The target is a 5'-deoxynucleotidase from Chromobacterium: MTSNAALSQSIQFFLELDKLKEVIRKNWIASQQRRENSAEHSWQVAMLAMALQPHANEPVALDRVVRLLLVHDVGEIVAGDVSVFDRGEGPEEKEAERAGAAQVFNLLPQAQAEEMLALWDEFEQGFTAEARFANAIDRLAPALLNLHSDGKGWKEQQVRKSQVLERVMPGVRQGCRAAAGWLEQALEQAEQRGVFPPEG

The starting binder is an 80-residue minibinder: QLPTVDDAGIDKIYEMLNEFEAKPSKLSAEEKKAAKKAYDLLFKSIDKVERSDDAGDEEEKERFEERADEAIARIRALLQ

Structure prediction before any mutation:
Amino acid sequence: MTSNAALSQSIQFFLELDKLKEVIRKNWIASQQRRENSAEHSWQVAMLAMALQPHANEPVALDRVVRLLLVHDVGEIVAGDVSVFDRGEGPEEKEAERAGAAQVFNLLPQAQAEEMLALWDEFEQGFTAEARFANAIDRLAPALLNLHSDGKGWKEQQVRKSQVLERVMPGVRQGCRAAAGWLEQALEQAEQRGVFPPEG
Amino acid sequence: QLPTVDDAGIDKIYEMLNEFEAKPSKLSAEEKKAAKKAYDLLFKSIDKVERSDDAGDEEEKERFEERADEAIARIRALLQ
Repeated sequence: MTSNAALSQSIQFFLELDKLKEVIRKNWIASQQRRENSAEHSWQVAMLAMALQPHANEPVALDRVVRLLLVHDVGEIVAGDVSVFDRGEGPEEKEAERAGAAQVFNLLPQAQAEEMLALWDEFEQGFTAEARFANAIDRLAPALLNLHSDGKGWKEQQVRKSQVLERVMPGVRQGCRAAAGWLEQALEQAEQRGVFPPEG
Repeated sequence: QLPTVDDAGIDKIYEMLNEFEAKPSKLSAEEKKAAKKAYDLLFKSIDKVERSDDAGDEEEKERFEERADEAIARIRALLQ
């Protein structure tokens, strides 16, 4: 492949990634003026990982964690975003997301495409210390936004405190027990303020 | 010898997971799927142990310690 052709592939990849700015998440940004998009979500969680690294459960290669977070939602360009509270447990949704990520990464020259897809797979599988921490940050960030807005997104989705404890907390704790402890206390305080509906 | 989910056991659990991650390329697609399920069970169970301990619910804590031990056994079998 000529250097000009490889450069053209990289530019095509860059332009395709722009579509991630159009993937709208169910979370609101902190000001509550609009919903968060998946590109800014990916940026903000990468920054959060840099800030929270001293609190990770395990030593992690921060550069690897940041790469995992920057690529983890690229498949949403094709498959869209699905809330953790609406997500099915079936493999069909994850296979569609993986296929979408591969479609985007394959715009790059083969070696780079394989590296990007391997990063996506590492985040999804969760088998490395870096992936455990990256997944913890990715689950923590939407909870922080919701706590800041007195549960605006959670209320729209009719999320109960028990659902956050069941579907979010284990992921946070696996990579960052300090953040899980903080989140647990914050959830108790939010419940006392009336953020969550009755459990039953 | 299976680790437990107390503080000393938590450190040993992460040591085991680091050993597992050093060799994941040898697993088949089906073994990776089984590993994913075992990891999910492990971390759900650890979370429940921690929250049950904080609440003083000894019965629930013990139940999820058993679930964590089951998950650990599944992961160790895949290391073989």

The site includes the target's loop residues N57, E58 and G126 to T128, its nearby R132, and a helical stretch bearing M169, P170, R173, Q174 and R177. The binder meets it with its first two helices. Every structure and binding verdict here comes from computation, not experiment. Each trial alters the baseline, the best design so far.

## Trial 1

A quick check on Y14F, Y39F and I46L: gain, loss or wash? A large predicted loss. In the baseline, binder Y14 hydrogen-bonds to target N57 and the Q174 backbone, Y39 rests on target F127, and I46 grazes R173. The changes look mild, yet the variant has no reliable placement, so we cannot single out a cause.

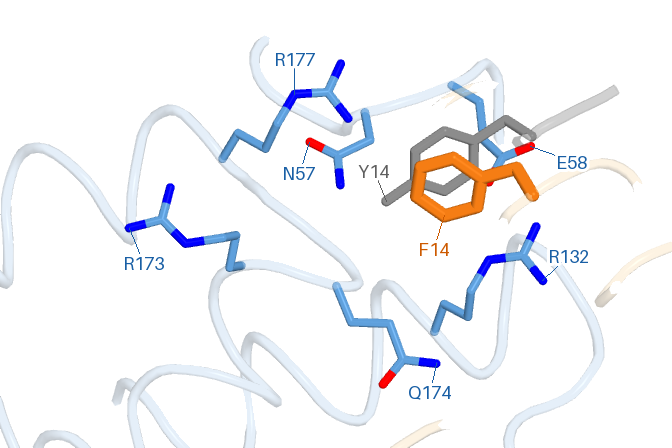
Y14F near target N57, E58 and Q174, with the old side chain gray, the new one orange and target residues blue. The close-ups each come from a single predicted structure, whose polar contacts are dashed; the text follows the consensus of the predictions, so the two can differ.

## Trial 2

How would you rate I10Q, L17F and R51F? Very harmful, by prediction. Binder I10 skims target R177, L17 lies against R132, and R51 reaches L165 and E184. No convincing complex emerges, perhaps because rigid rings fit poorly where more flexible chains sat.

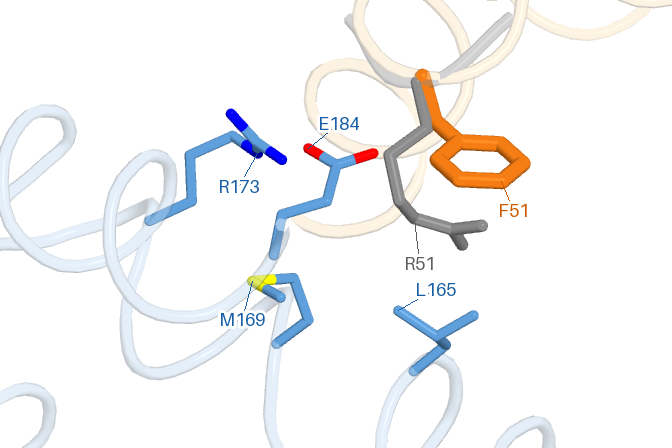
R51F beside target L165, R173 and E184.

## Trial 3

How do L17E, E21G and D47M look for binding? Poor: predicted binding falls sharply, and the docking becomes uncertain. Binder E21 and D47 form salt bridges with target R132 and R173, respectively, which glycine and methionine cannot do. Position 17 also trades hydrophobic packing for a charge.

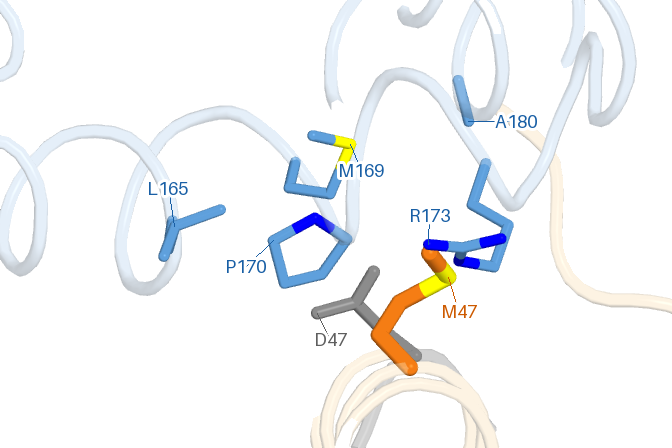
D47M beside target M169, P170 and R173.

## Trial 4

Do N18H, Y39E and F43S bring a gain, a loss or a wash? A heavy predicted loss, with no dependable pose. Binder N18 makes only glancing contacts, but Y39 leans on target F127, and F43 on R132 and Q174. Removing both rings plausibly strips away too much packing.

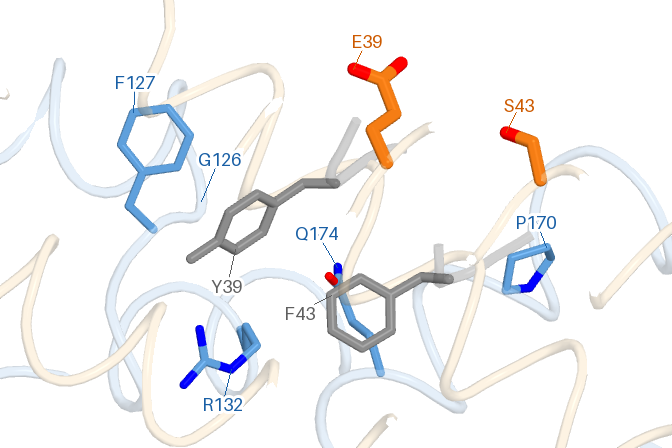
F43S and Y39E near target F127, R132 and Q174.

## Trial 5

What rating do D7G, Y39L and D47W earn? Severely harmful, we predict, and the binder finds no clear position. Binder D7 only brushes target R177, while leucine replaces the ring that meets F127. Tryptophan cannot supply D47's bridge to target R173, which may matter.

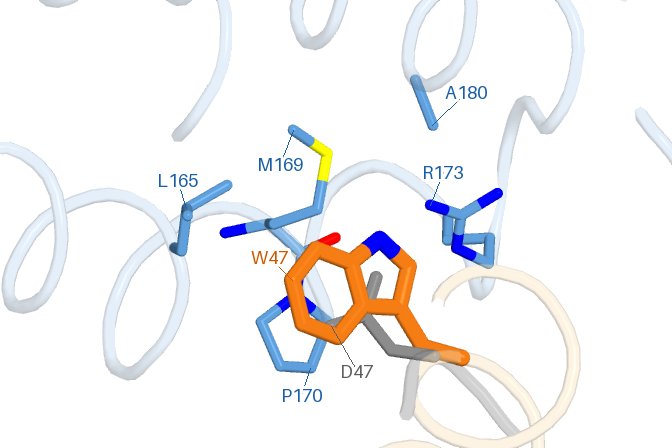
D47W beside target M169, P170 and R173.

## Trial 6

What is the outlook for I10M, P24V and F43W? Promising: predicted binding improves. Binder V24 reaches target F127, where proline had no lasting contact. W43 keeps phenylalanine's partners, target R132 and Q174, while M10 loses a faint touch on R177. Added hydrophobic packing may explain the gain, though no change is tested alone. All three enter the baseline.

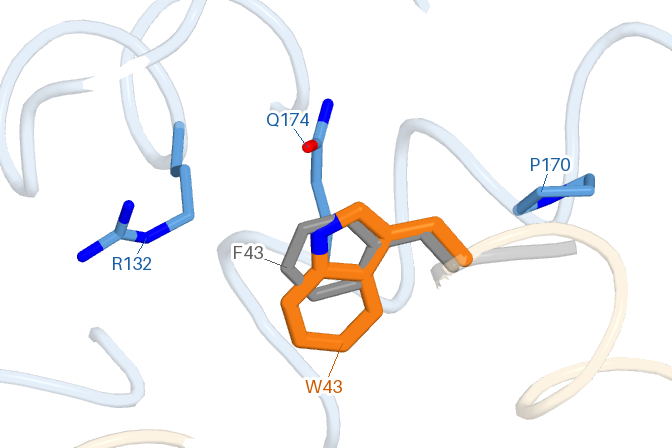
F43W beside target R132, P170 and Q174.

## Trial 7

Gain, loss or wash for V24P, E50F and R51Q? A steep predicted loss, without a trustworthy complex. Proline undoes the valine that reaches target F127. Binder E50 bridges to target R177 and R51 lies against E184, so neutralizing both may also cost electrostatic attraction.

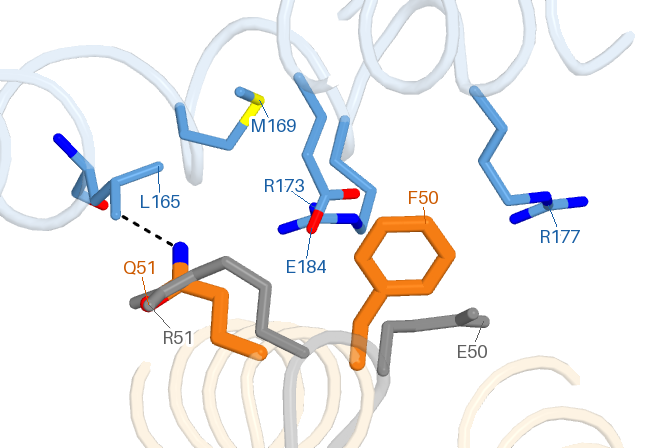
R51Q and E50F near target R173, R177 and E184.

## Trial 8

How should we rate Y14F, Y39Q and D69E? Beneficial, by prediction. Binder F14 gives up tyrosine's hydrogen bonds but still packs against target N57 and E58. Q39 trades packing on target F127 for a hydrogen bond to the G126 backbone, and position 69, in the third helix, stays out of contact. Binder M10 now meets target R177, W43 shifts from R132 to R173, and K36 bonds to the E124 backbone.

All three changes carry forward. Y14F also appears in the first trial, so a losing combination does not condemn each member.

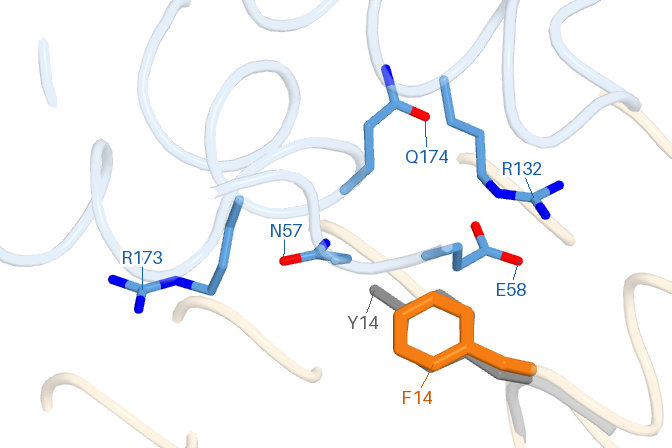
Y14F beside target N57, E58 and Q174.

## Trial 9

How do Q39S, D47W and R51D look? Poor, with predicted binding far weaker. Binder S39 loses the bond to target G126. W47 touches more residues than aspartate, adding target L165 and E166, but forfeits the R173 salt bridge. D51 sets a negative charge beside target E184. Broader contact apparently does not make up for poorly matched charges.

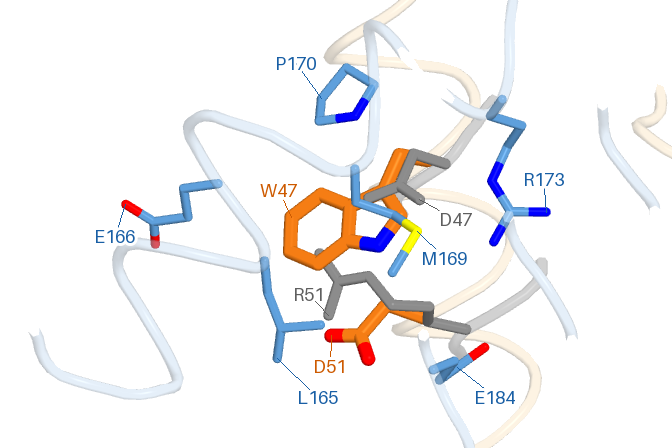
D47W and R51D near target L165, R173 and E184.

## Trial 10

Are E31Q, A35G and L79I a gain, a loss or a wash? A predicted gain. Binder positions 31 and 79 have no persistent target contact before or after, and G35 only grazes target F127, which alanine packed against. Elsewhere, binder E21 gains contact with F127 and escapes the like charge of target E130, while N18 hydrogen-bonds to R132. The binder may settle differently, but the changed residues' own contacts do not explain the result. This becomes the baseline.

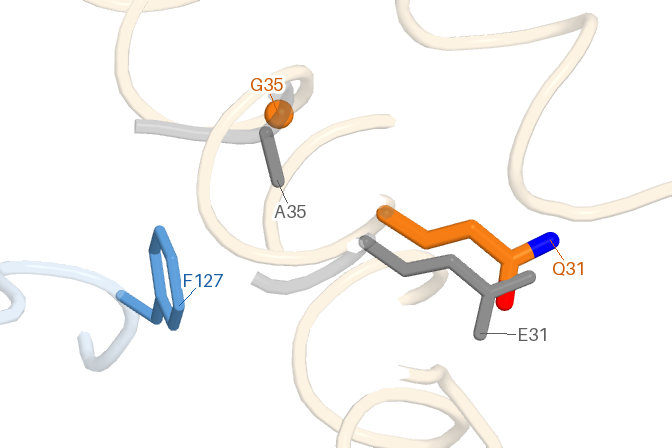
A35G and E31Q with target F127.

## Trial 11

How would you rate N18E, V24D and E50D? Very harmful in the prediction, which finds no credible docking. Binder N18 hydrogen-bonds to target E58 and R132, and glutamate could repel E58. Aspartate at 24 puts charge where valine meets target F127, and at 50 it shortens the chain bridging R173 and R177.

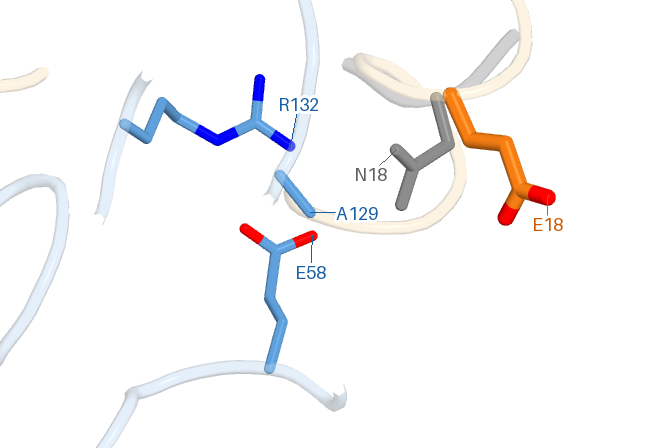
N18E beside target E58, A129 and R132.

## Trial 12

What are the prospects for K32R, Q39K and R51M? Poor: modelled binding deteriorates greatly. Binder position 32 remains peripheral, and K39 keeps glutamine's current packing on target F127 while adding G126. M51 retains target L165 and removes a like charge near R173, but loses E184. Binder K36 also loses its bond to target E124. Those losses may outweigh the relief from repulsion.

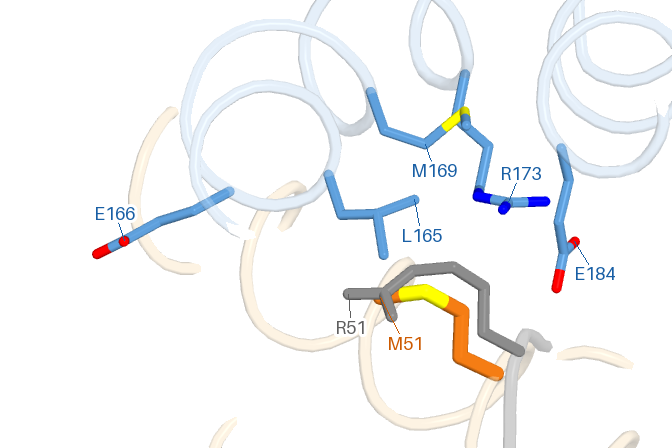
R51M beside target L165, R173 and E184.

## Trial 13

Another quick check: are E21K, V24G and K32L a gain, a loss or a wash? A major predicted loss. Binder K21 keeps target T128 but loses F127, and G24 loses that ring too. L32 now packs against it, seemingly too little to compensate.

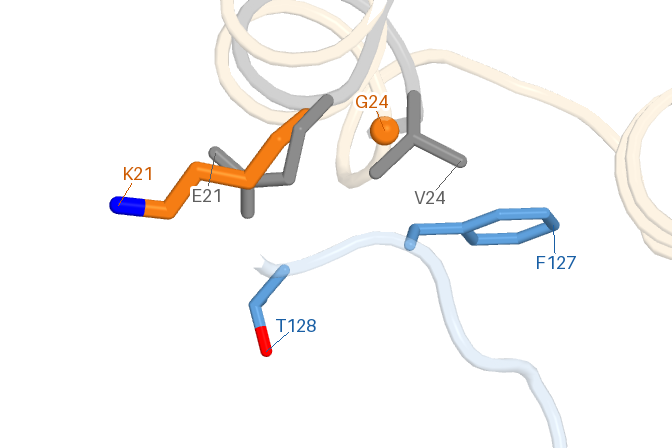
E21K and V24G near target F127 and T128.

## Trial 14

What is your rating of K36D, D47N and R51E? Strongly harmful, as computed, with no settled pose. Binder K36 bonds to the target's E124 backbone, a role aspartate is ill suited to fill. Asparagine removes the charge that pairs D47 with target R173, and E51 could repel target E184.

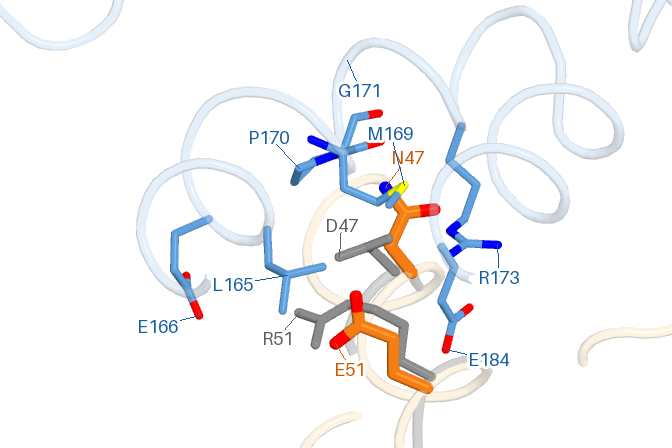
D47N and R51E near target P170, R173 and E184.

## Trial 15

How do F14I, N18R and E21Y look for binding? Poor; it is expected to weaken greatly. Binder R18 swaps asparagine's hydrogen bonds for a salt bridge to target E58, and Y21 trades T128 for packing and a hydrogen bond with R132. But I14 leaves target N57 and E58, binder L17 loses R132, and D7 and M10 lose R177. The new bonds may come at the expense of the first helix's overall fit.

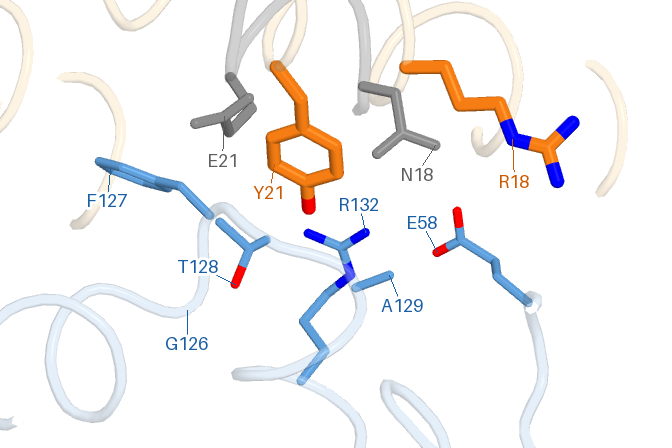
E21Y and N18R near target E58, F127 and R132.

## Trial 16

Gain, loss or wash with L17A, K44Y and D47N? A large predicted loss, leaving the placement in doubt. Alanine shrinks the binder side chain resting on target R132, and tyrosine puts a ring where K44 meets P170. Asparagine again cannot form the salt bridge to target R173, a recurring suspect.

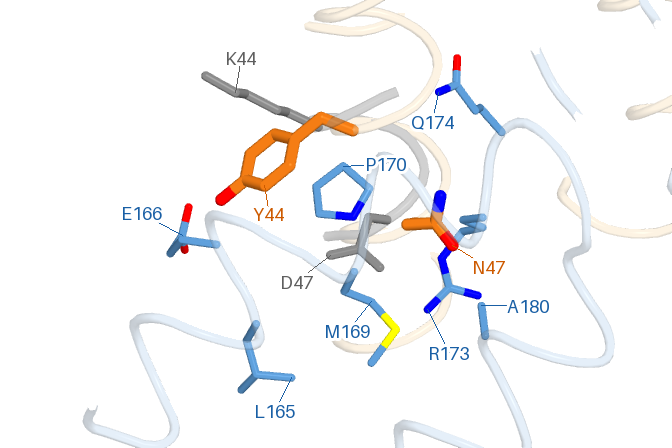
D47N and K44Y near target M169, P170 and R173.

## Trial 17

How do you rate F20H, E21Y and K44T? Harmful by prediction, though less so than the other losses. Binder H20 still contacts target F127, and Y21 keeps F127 and T128, while T44 largely withdraws from P170. That withdrawal or histidine's polarity might contribute, but the contacts change too little to say.

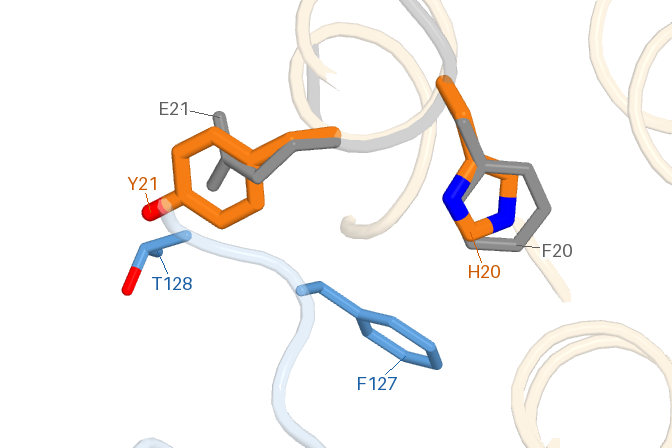
E21Y and F20H beside target F127 and T128.

## Trial 18

What is the outlook for F14Y, I46P and R51K? Poor: predicted binding drops steeply, with no reliable complex. Binder position 14 regains its hydroxyl where phenylalanine meets target N57 and E58, and lysine keeps a positive charge where R51 meets E184. I46 only skims target R173, but proline could disrupt the binder's second helix.

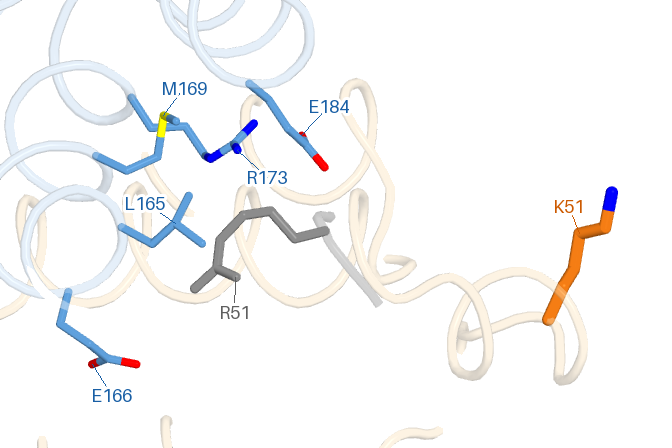
R51K beside target L165, R173 and E184.

## What the predictions favor

The best design comes from trial 10, and its predicted binding is far better than the starting binder's, with a confidently modelled interface. It carries I10M, Y14F, P24V, E31Q, A35G, Y39Q, F43W, D69E and L79I.

Its sequence is: QLPTVDDAGMDKIFEMLNEFEAKVSKLSAEQKKAGKKAQDLLWKSIDKVERSDDAGDEEEKERFEERAEEAIARIRALIQ

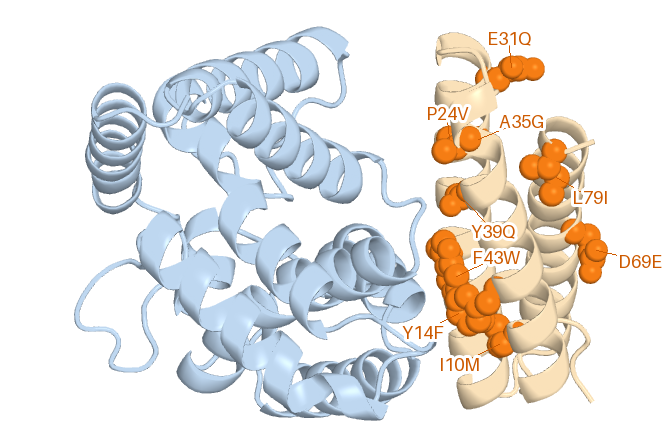
The final complex, with the target pale blue, the binder pale orange and side chains that differ from the start as orange spheres.

What does this target want? Because changes always come in threes, each preference is an inference. The predictions favor surrounding target F127 with hydrophobic F20 and V24 and the carbon chains of binder E21, K36 and Q39. They favor acids at binder positions 7, 47 and 50, facing target R173 and R177, and a large aromatic at 43 against R173 and Q174. On the first helix, binder F14 packs against target N57 and E58, L17 rests on R132, and neutral, polar N18 bonds to E58 and R132. Binder R51 supplies a long, positive chain near target L165 and E184.

The predictions disfavor every combination that replaces binder L17, E21, D47 or R51. They also argue against stripping packing from target F127, placing more acids beside target E58 or E184, and putting proline within the binder's second helix.